The antibody Fv covered a largely helical surface of an HSF-type DNA-binding domain-containing protein from Brassicaceae. Its heavy chain faced basic residues and a tryptophan, while its light chain lay across a mostly hydrophobic patch.

Target: MNRRFPDRFRSRLDIDFSLYPKSHYVFHRRIYKLVDDPSTDSIISWSKSNNSFVIWNQDELVRRKMLWIFCCNSLTEFISKLKFNGFEEIKESDGQWEFGNKKFVRGKPELLAEMQYYNVMRMCFAKPKPSQAVTAEAEVKDGLQSLRI

Starting antibody: VH: DVQLQESGPSLVKPSQTLSLTCSVTGDSIERQGWSWIRKFPGNRLEYMGYVEYDGDPFYNPSLKSRISITRDTSKNQYYLDLNSVTTEDTATYYCANSDLDYWGQGTLVTVSA VL: DIVLTQSPATLSVTPGNSVSLSCRASQSVLVFLHWYQQKSHESPRLLIKYARLRESGIPSRFRGRGRGTRFRLSINSVETEDFGMYFCQQSMREPLTFGGGTKLEIK

Computed backbone of the complex, before any changes:
Amino acid sequence: MNRRFPDRFRSRLDIDFSLYPKSHYVFHRRIYKLVDDPSTDSIISWSKSNNSFVIWNQDELVRRKMLWIFCCNSLTEFISKLKFNGFEEIKESDGQWEFGNKKFVRGKPELLAEMQYYNVMRMCFAKPKPSQAVTAEAEVKDGLQSLRI
Amino acid sequence: DVQLQESGPSLVKPSQTLSLTCSVTGDSIERQGWSWIRKFPGNRLEYMGYVEYDGDPFYNPSLKSRISITRDTSKNQYYLDLNSVTTEDTATYYCANSDLDYWGQGTLVTVSA
Amino acid sequence: DIVLTQSPATLSVTPGNSVSLSCRASQSVLVFLHWYQQKSHESPRLLIKYARLRESGIPSRFRGRGRGTRFRLSINSVETEDFGMYFCQQSMREPLTFGGGTKLEIK
Repeated sequence: MNRRFPDRFRSRLDIDFSLYPKSHYVFHRRIYKLVDDPSTDSIISWSKSNNSFVIWNQDELVRRKMLWIFCCNSLTEFISKLKFNGFEEIKESDGQWEFGNKKFVRGKPELLAEMQYYNVMRMCFAKPKPSQAVTAEAEVKDGLQSLRI
Repeated sequence: DVQLQESGPSLVKPSQTLSLTCSVTGDSIERQGWSWIRKFPGNRLEYMGYVEYDGDPFYNPSLKSRISITRDTSKNQYYLDLNSVTTEDTATYYCANSDLDYWGQGTLVTVSA
Repeated sequence: DIVLTQSPATLSVTPGNSVSLSCRASQSVLVFLHWYQQKSHESPRLLIKYARLRESGIPSRFRGRGRGTRFRLSINSVETEDFGMYFCQQSMREPLTFGGGTKLEIK
């Protein structure tokens, strides 16, 4: 009996995302541009997995004001915005942070519209069950960075 | 808070170019996209187009090559140029951000001889 | 272009009563439909994003619902400050388009 949330939009990709307005996924396009810029690869860049990026040097990210365009005054704000916009924390080790999403793919910026679509669907239709979200968030918090928020 | 203020002529003659300025305060125009919308007599709203955070514009095809939306980041302003106007272009013109949650107060532009 | 048809064109209501406004799309816009209020001599004000998500500061008496081609905005217990124009707007496809509006007026 396992059809909890009908697959109305999740598994059907008959939507032509090329017609989806670019103004609605500006955050994702800005992250892509930042990550894809080779001049800052020592600070932030693609990982080897092609669907994630790594913050290599968080102090330089802040010091160079690379977060200003995202309306963030701190790394904490930036990470909150990443998670709000559908990026998942993959790992944190040795002061390096990795974030990704299956629709955030090197060389495939056209998938960003789809990424935002599913993020909107999550916000609009899956949110009423915070106990499930709290459980998943608690499991993610088992690392050194205990989220006190 | 972001604030937007339209400025420009209130009267334009047919066949001329309608030119409007939107002055943005409270944020840099580089941080998001910025739109122009107009409201005709009779309460019909038309989305005219926008300029993206990086300067790329998008235009409603109904306006074709008549429209130009540009910006000047050093003045924190963006602009509407609408060429070859007719009396059918009489409307209240609004500037707004691309998410359409911040709007200017609007400026009435009348096109008449 | 996606045409949005709002009905009724005018809705007269006594404060305290509840109303429902309709917006129909000429083709599916999924959940990419938004609601605006415009009072006399004011700019449009965003009420509801993505069919059902209230903007910050919007009273809970405003509720949006629908998906696909049929959408409704409900206002429970209308207050005198609610009178004015209401527009739906789609963002599924460029160009963005607005409905023709519903005027909410005092009975």

All structures were predicted, and all changes in binding were computed from them rather than measured. Numbering is sequential along each chain.

## Mutant 1

Light-chain tyrosine 50 to glutamate was paired with light-chain leucine 53 to phenylalanine. The tyrosine had rested on target Val120 and Cys124; the leucine had no steady partner. The pair was predicted to be neutral and was not kept. The glutamate met target Leu144 and formed a salt bridge with Arg148, gains perhaps offset by lost packing at light-chain Val31 and Phe32.

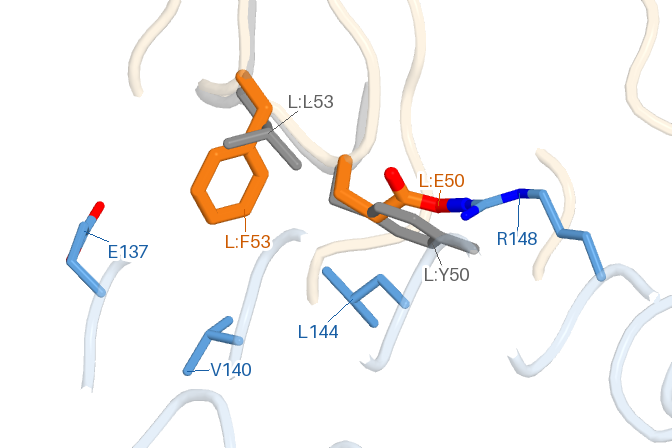
Light-chain tyrosine 50 to glutamate and leucine 53 to phenylalanine near target Glu137, Leu144 and Arg148, with old side chains gray, new ones orange and target residues blue. These views use one predicted model apiece and draw its polar contacts as dashes; the text follows the consensus of the predictions, so the two can differ.

## Mutant 2

The same light-chain positions changed again, tyrosine 50 to phenylalanine and leucine 53 to isoleucine. This mutant scored about level with the starting design, which stayed. The phenylalanine touched target Leu147, and the isoleucine reached Lys141, Leu144 and Gln145. With hydrogen bonds to target Arg30 and Cys124 lost elsewhere, contacts seemed merely to have been traded.

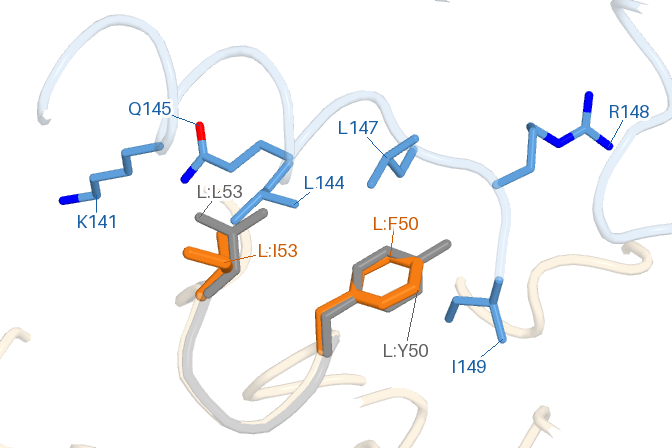
Light-chain tyrosine 50 to phenylalanine and leucine 53 to isoleucine near target Lys141, Leu144, Gln145 and Leu147.

## Mutant 3

Heavy-chain arginine 31 to alanine accompanied light-chain arginine 52 to histidine. The first arginine had hydrogen-bonded to target Arg30 and Trp68 and lain against Trp68 and Cys71; the second had bonded to the Cys124 backbone. The mutant came out far behind the starting design in the prediction. It could not be placed reliably on the target, so the loss of a heavy-chain anchor is only a plausible explanation.

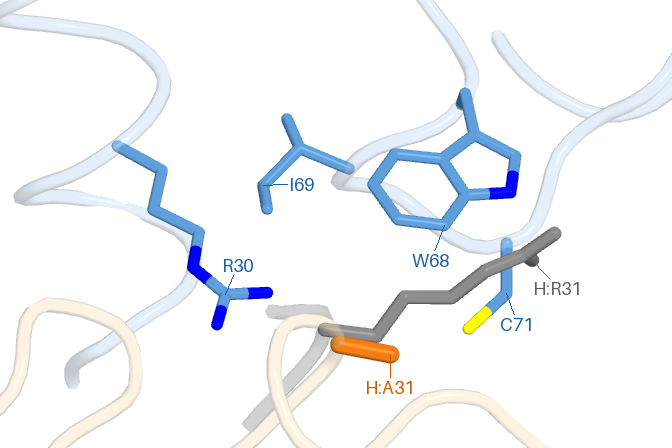
Heavy-chain arginine 31 to alanine, with target Arg30, Trp68 and Cys71.

## Mutant 4

Heavy-chain serine 98 to leucine came with light-chain leucine 30 to asparagine. The serine had grazed target Ser23, and the old leucine had touched Ile15 and Tyr117. Predicted to be beneficial, both mutations were carried forward. The new leucine packed against target Ser23, the asparagine hydrogen-bonded to Tyr117, and light-chain Arg67 no longer sat near target Arg8. Closer packing, the new bond or reduced repulsion could each have helped.

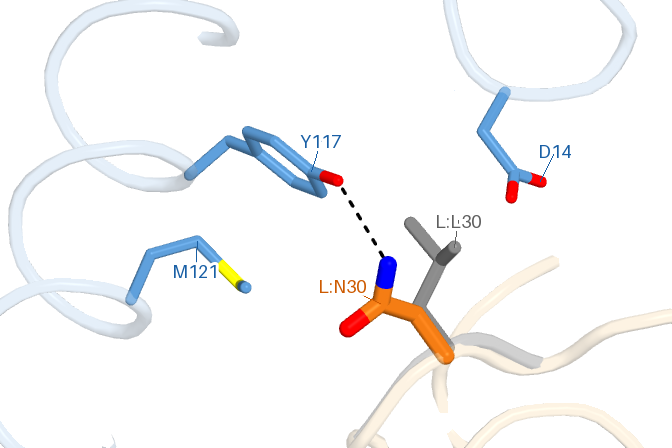
Light-chain leucine 30 to asparagine near target Asp14, Tyr117 and Met121.

## Mutant 5

Two heavy-chain residues touching target Trp68 changed: serine 28 to tyrosine and glutamate 30 to aspartate. The result scored below mutant 4, the best design so far. The tyrosine maintained the contact, but the aspartate only brushed target Trp68 and Ile69. Its shorter reach may have mattered, as may new repulsion between light-chain Lys49 and target Arg148.

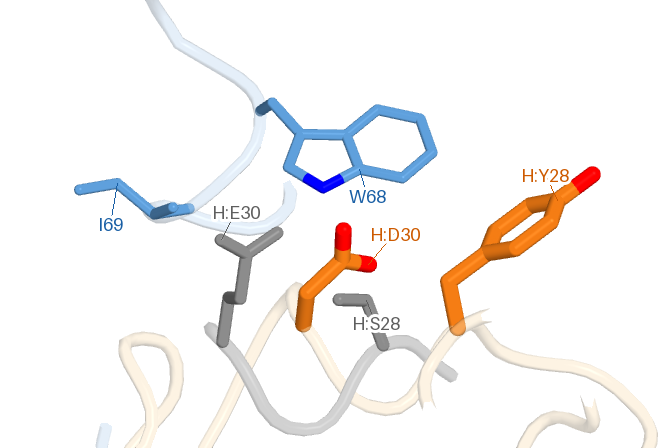
Heavy-chain serine 28 to tyrosine and glutamate 30 to aspartate beside target Trp68 and Ile69.

## Mutant 6

Heavy-chain tyrosine 53 to phenylalanine was combined with light-chain leucine 53 to serine. The tyrosine had lain on target Val26 and Arg30, the leucine on Cys124, Val140 and Leu144. The combination was predicted to be deleterious. Phenylalanine preserved the ring's contacts, whereas serine only skimmed target Leu144, suggesting a cost in hydrophobic burial.

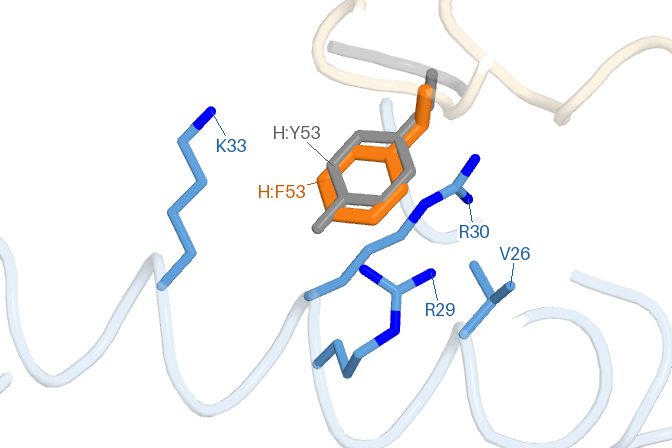
Heavy-chain tyrosine 53 to phenylalanine near target Val26 and Arg30.

## Mutant 7

Heavy-chain glutamate 30 to aspartate returned, now with light-chain arginine 52 to isoleucine. The old residues had touched target Trp68 and Phe125, respectively. In the prediction, this pair came out behind mutant 4. The antibody shifted, with the aspartate still on target Trp68 and the isoleucine scarcely reaching Cys124. Reduced light-chain packing probably outweighed a new salt bridge between heavy-chain Asp54 and target Lys33.

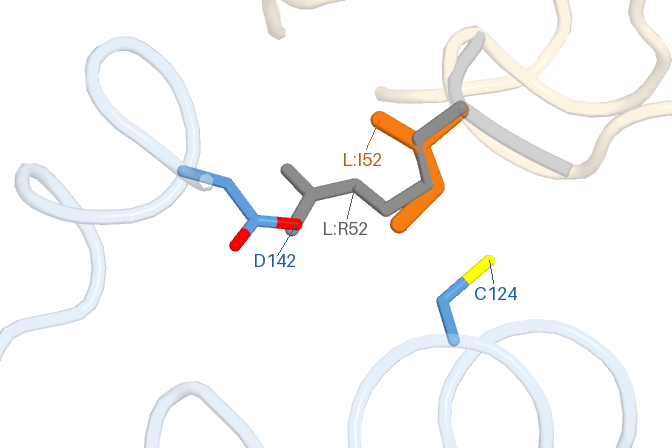
Light-chain arginine 52 to isoleucine, with target Cys124 and Asp142.

## Mutant 8

Heavy-chain aspartate 101 to glutamate joined light-chain arginine 93 to glutamine. The aspartate had formed a salt bridge with target Arg148, and the arginine had leaned on Leu19. The mutant scored below the best design so far. Both interactions survived, so the contacts explain little, although some packing against target Arg148 and Phe125 disappeared.

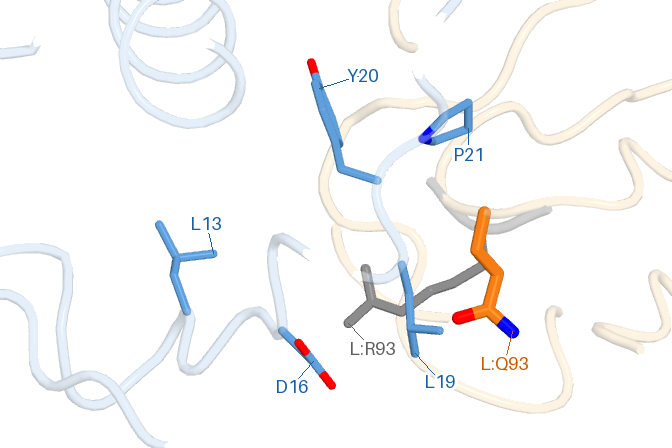
Light-chain arginine 93 to glutamine near target Asp16 and Leu19.

## Mutant 9

The mutations were heavy-chain tyrosine 53 to serine, at the contact with target Val26 and Arg30, and light-chain valine 31 to leucine, at target Phe125. Together they were predicted to be deleterious. The leucine added contacts with target Met121 and Cys124, while the serine offered only a hydrogen bond to Arg30, probably a poor exchange for an aromatic ring's broad surface.

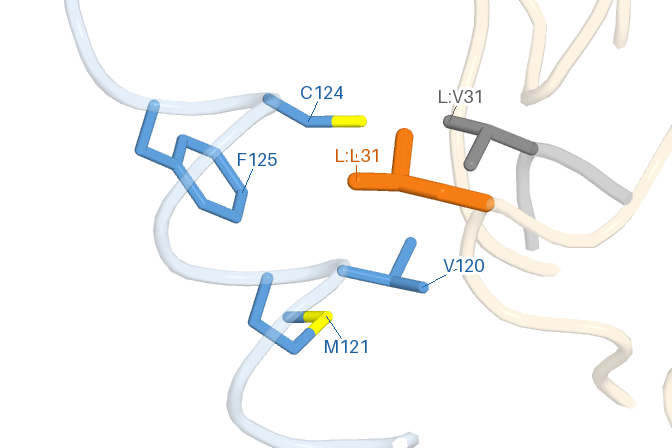
Light-chain valine 31 to leucine beside target Met121, Cys124 and Phe125.

## Mutant 10

Heavy-chain aspartate 101 to tyrosine and light-chain arginine 93 to asparagine revisited the partners of target Arg148 and Leu19. This mutant scored far below mutant 4. The tyrosine found no steady partner, and the asparagine merely grazed target Lys22. The antibody also moved, losing packing on target Ser23, His24 and Val140, so the damage may have been widespread.

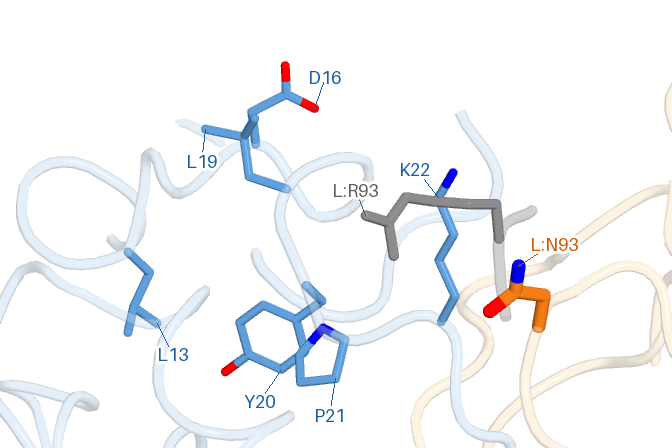
Light-chain arginine 93 to asparagine, with target Asp16, Leu19 and Lys22.

## Mutant 11

Heavy-chain glutamate 52 to aspartate was made with light-chain valine 31 to arginine. The glutamate had formed a salt bridge with target Arg29; the valine had touched Phe125. The predicted effect was strongly deleterious. The bridge persisted, and the new arginine lay against target Met121 and Phe125. Placing a charge among these hydrophobic groups was a likely cost, though the shorter acid may have contributed.

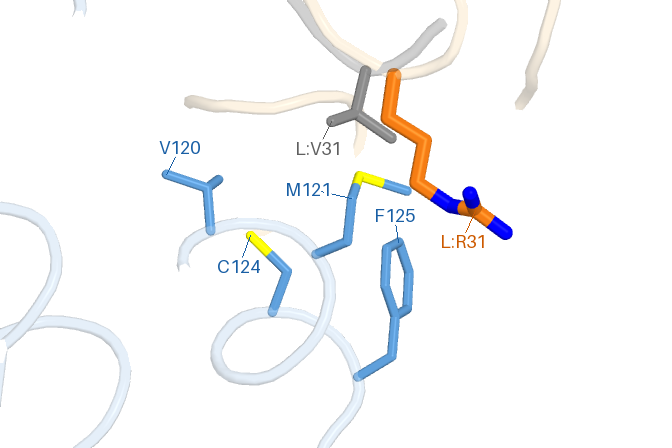
Light-chain valine 31 to arginine near target Met121 and Phe125.

## Mutant 12

Heavy-chain aspartate 101 to isoleucine came with light-chain methionine 92 to serine. The aspartate had paired with target Arg148, and the methionine had rested on Tyr20. The mutant came out ahead of mutant 4 in the prediction and became the best design so far.

The isoleucine made no steady contact, and the serine made only glancing ones. The antibody shifted, however, bringing light-chain Ser28 onto target Asp14 and light-chain Asn30 and Phe32 onto target Ile15. The smaller serine may have let these neighbours settle closer. The salt bridge from heavy-chain position 101 was evidently dispensable here.

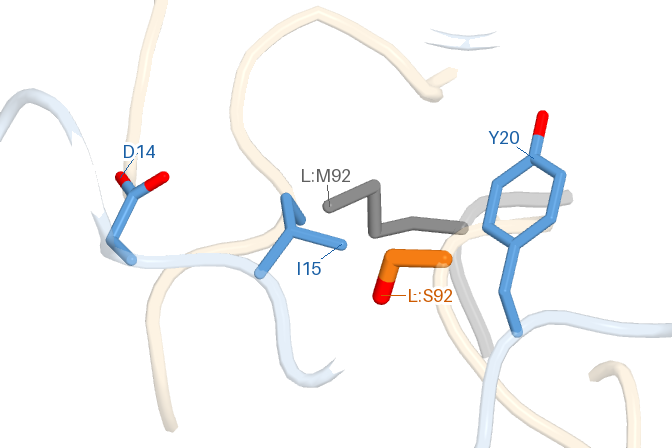
Light-chain methionine 92 to serine near target Asp14, Ile15 and Tyr20.

## Mutant 13

Heavy-chain aspartate 56 to glutamate altered a residue with no steady contact, and light-chain leucine 53 to isoleucine altered one touching target Met123 and Cys124. The prediction was neutral, and mutant 12 was retained. The glutamate remained unengaged and the isoleucine still met target Cys124, so these conservative mutations apparently disturbed little.

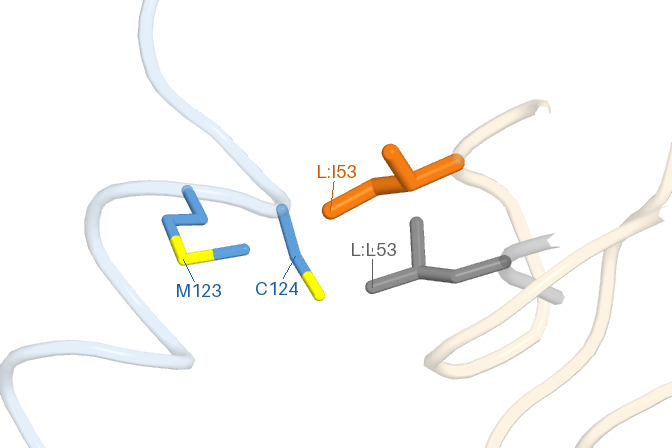
Light-chain leucine 53 to isoleucine beside target Met123 and Cys124.

## Mutant 14

Heavy-chain aspartate 54 to asparagine accompanied light-chain leucine 96 to threonine. The aspartate had just reached target Lys33, while the leucine had packed against Pro21 and His24. The pair scored below the best design so far. Neither replacement held a steady contact, suggesting a penalty from lost packing, weaker attraction to the lysine, or both.

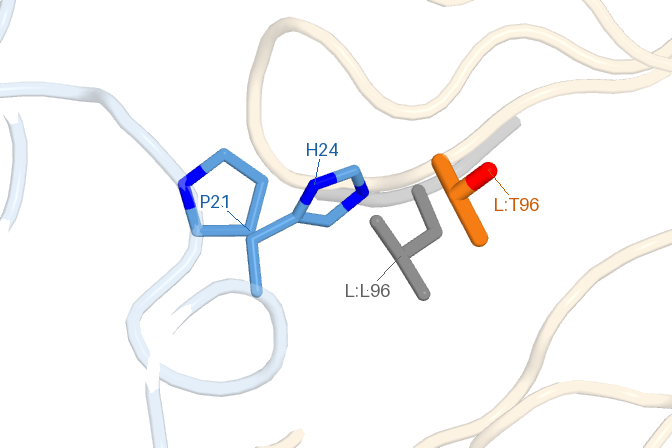
Light-chain leucine 96 to threonine, with target Pro21 and His24.

## Mutant 15

Two heavy-chain charges were reversed: glutamate 30 to arginine, beside target Trp68, and glutamate 52 to lysine, at the salt bridge with target Arg29. The mutant fell far behind mutant 12 in the prediction. The arginine still touched target Trp68, but the lysine put a positive charge near Arg29, probably turning attraction into repulsion.

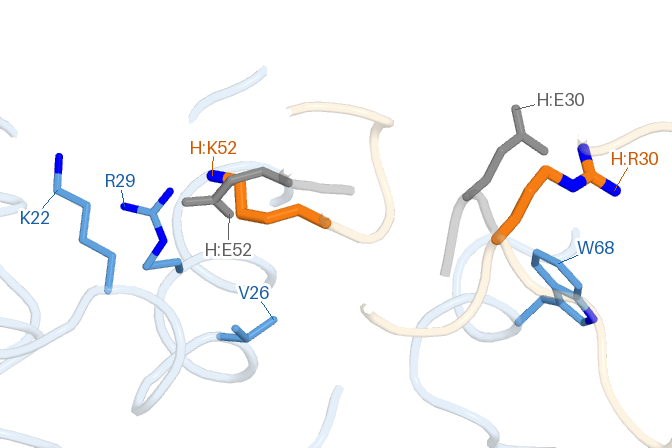
Heavy-chain glutamate 30 to arginine and glutamate 52 to lysine near target Arg29 and Trp68.

## Mutant 16

Heavy-chain tyrosine 53 to glutamine was paired with light-chain asparagine 30 to tryptophan. The tyrosine had covered target Val26 and Arg30, and the asparagine had touched Ile15. The result scored far below the best design so far. The glutamine hydrogen-bonded to target Arg30 and the Ile69 backbone but left Val26. The tryptophan met target Ile15 and Tyr117, yet its bulk may have displaced light-chain Ser28 and Phe32, which lost packing on target Asp14 and Ile15.

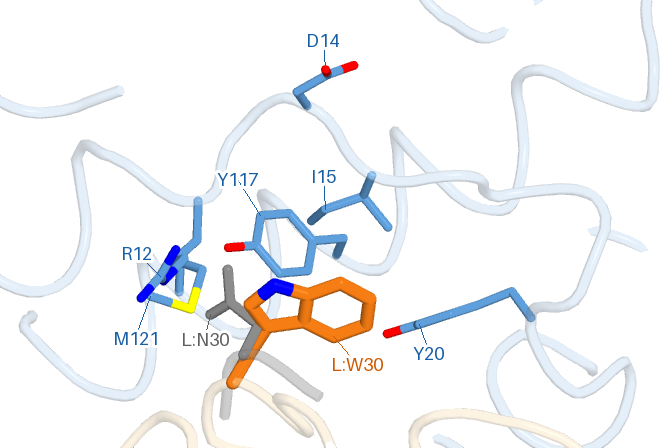
Light-chain asparagine 30 to tryptophan near target Asp14, Ile15 and Tyr117.

## What the predictions favor

Mutant 12 was the best design overall and scored far above the starting antibody, with a confidently predicted interface. It carried the new residues heavy-chain Leu98 and Ile101 and light-chain Asn30 and Ser92.

Final antibody: VH: DVQLQESGPSLVKPSQTLSLTCSVTGDSIERQGWSWIRKFPGNRLEYMGYVEYDGDPFYNPSLKSRISITRDTSKNQYYLDLNSVTTEDTATYYCANLDLIYWGQGTLVTVSA VL: DIVLTQSPATLSVTPGNSVSLSCRASQSVNVFLHWYQQKSHESPRLLIKYARLRESGIPSRFRGRGRGTRFRLSINSVETEDFGMYFCQQSSREPLTFGGGTKLEIK

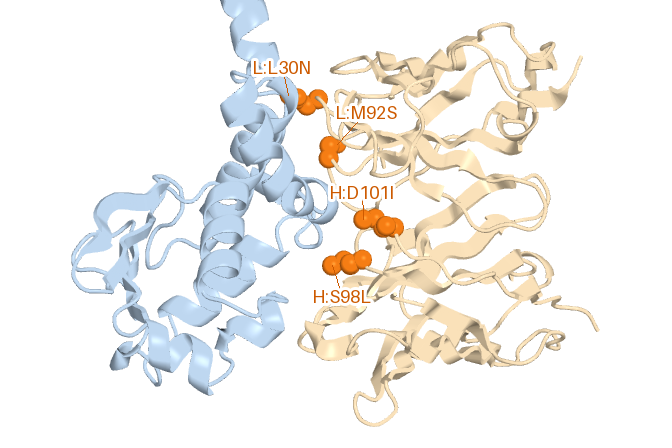
The final complex, with the target pale blue, the antibody pale orange and side chains that differ from the start as orange spheres.

Because mutations came in pairs, preferences at single positions remain inferences. The predictions favor a long, hydrogen-bonding heavy-chain Arg31 against target Trp68, with heavy-chain Glu30 alongside. They also favor acidic heavy-chain Glu52 opposite target Arg29, aromatic heavy-chain Tyr53 over target Val26 and Arg30, and heavy-chain Leu98 against target Ser23.

Compact polar residues are favored at light-chain positions 30 and 92, with light-chain Phe32 spanning target Ile15, Tyr20, Tyr117 and Val120. Hydrophobic light-chain Val31, Leu53 and Leu96 supply further packing, as do the long side chains of light-chain Arg52 and Arg93, while light-chain position 50 appears tolerant. The predictions disfavor positive charge facing target Arg29 or at light-chain position 31, a bulky ring at light-chain position 30, and giving up established hydrophobic packing for an isolated hydrogen bond at heavy-chain position 53.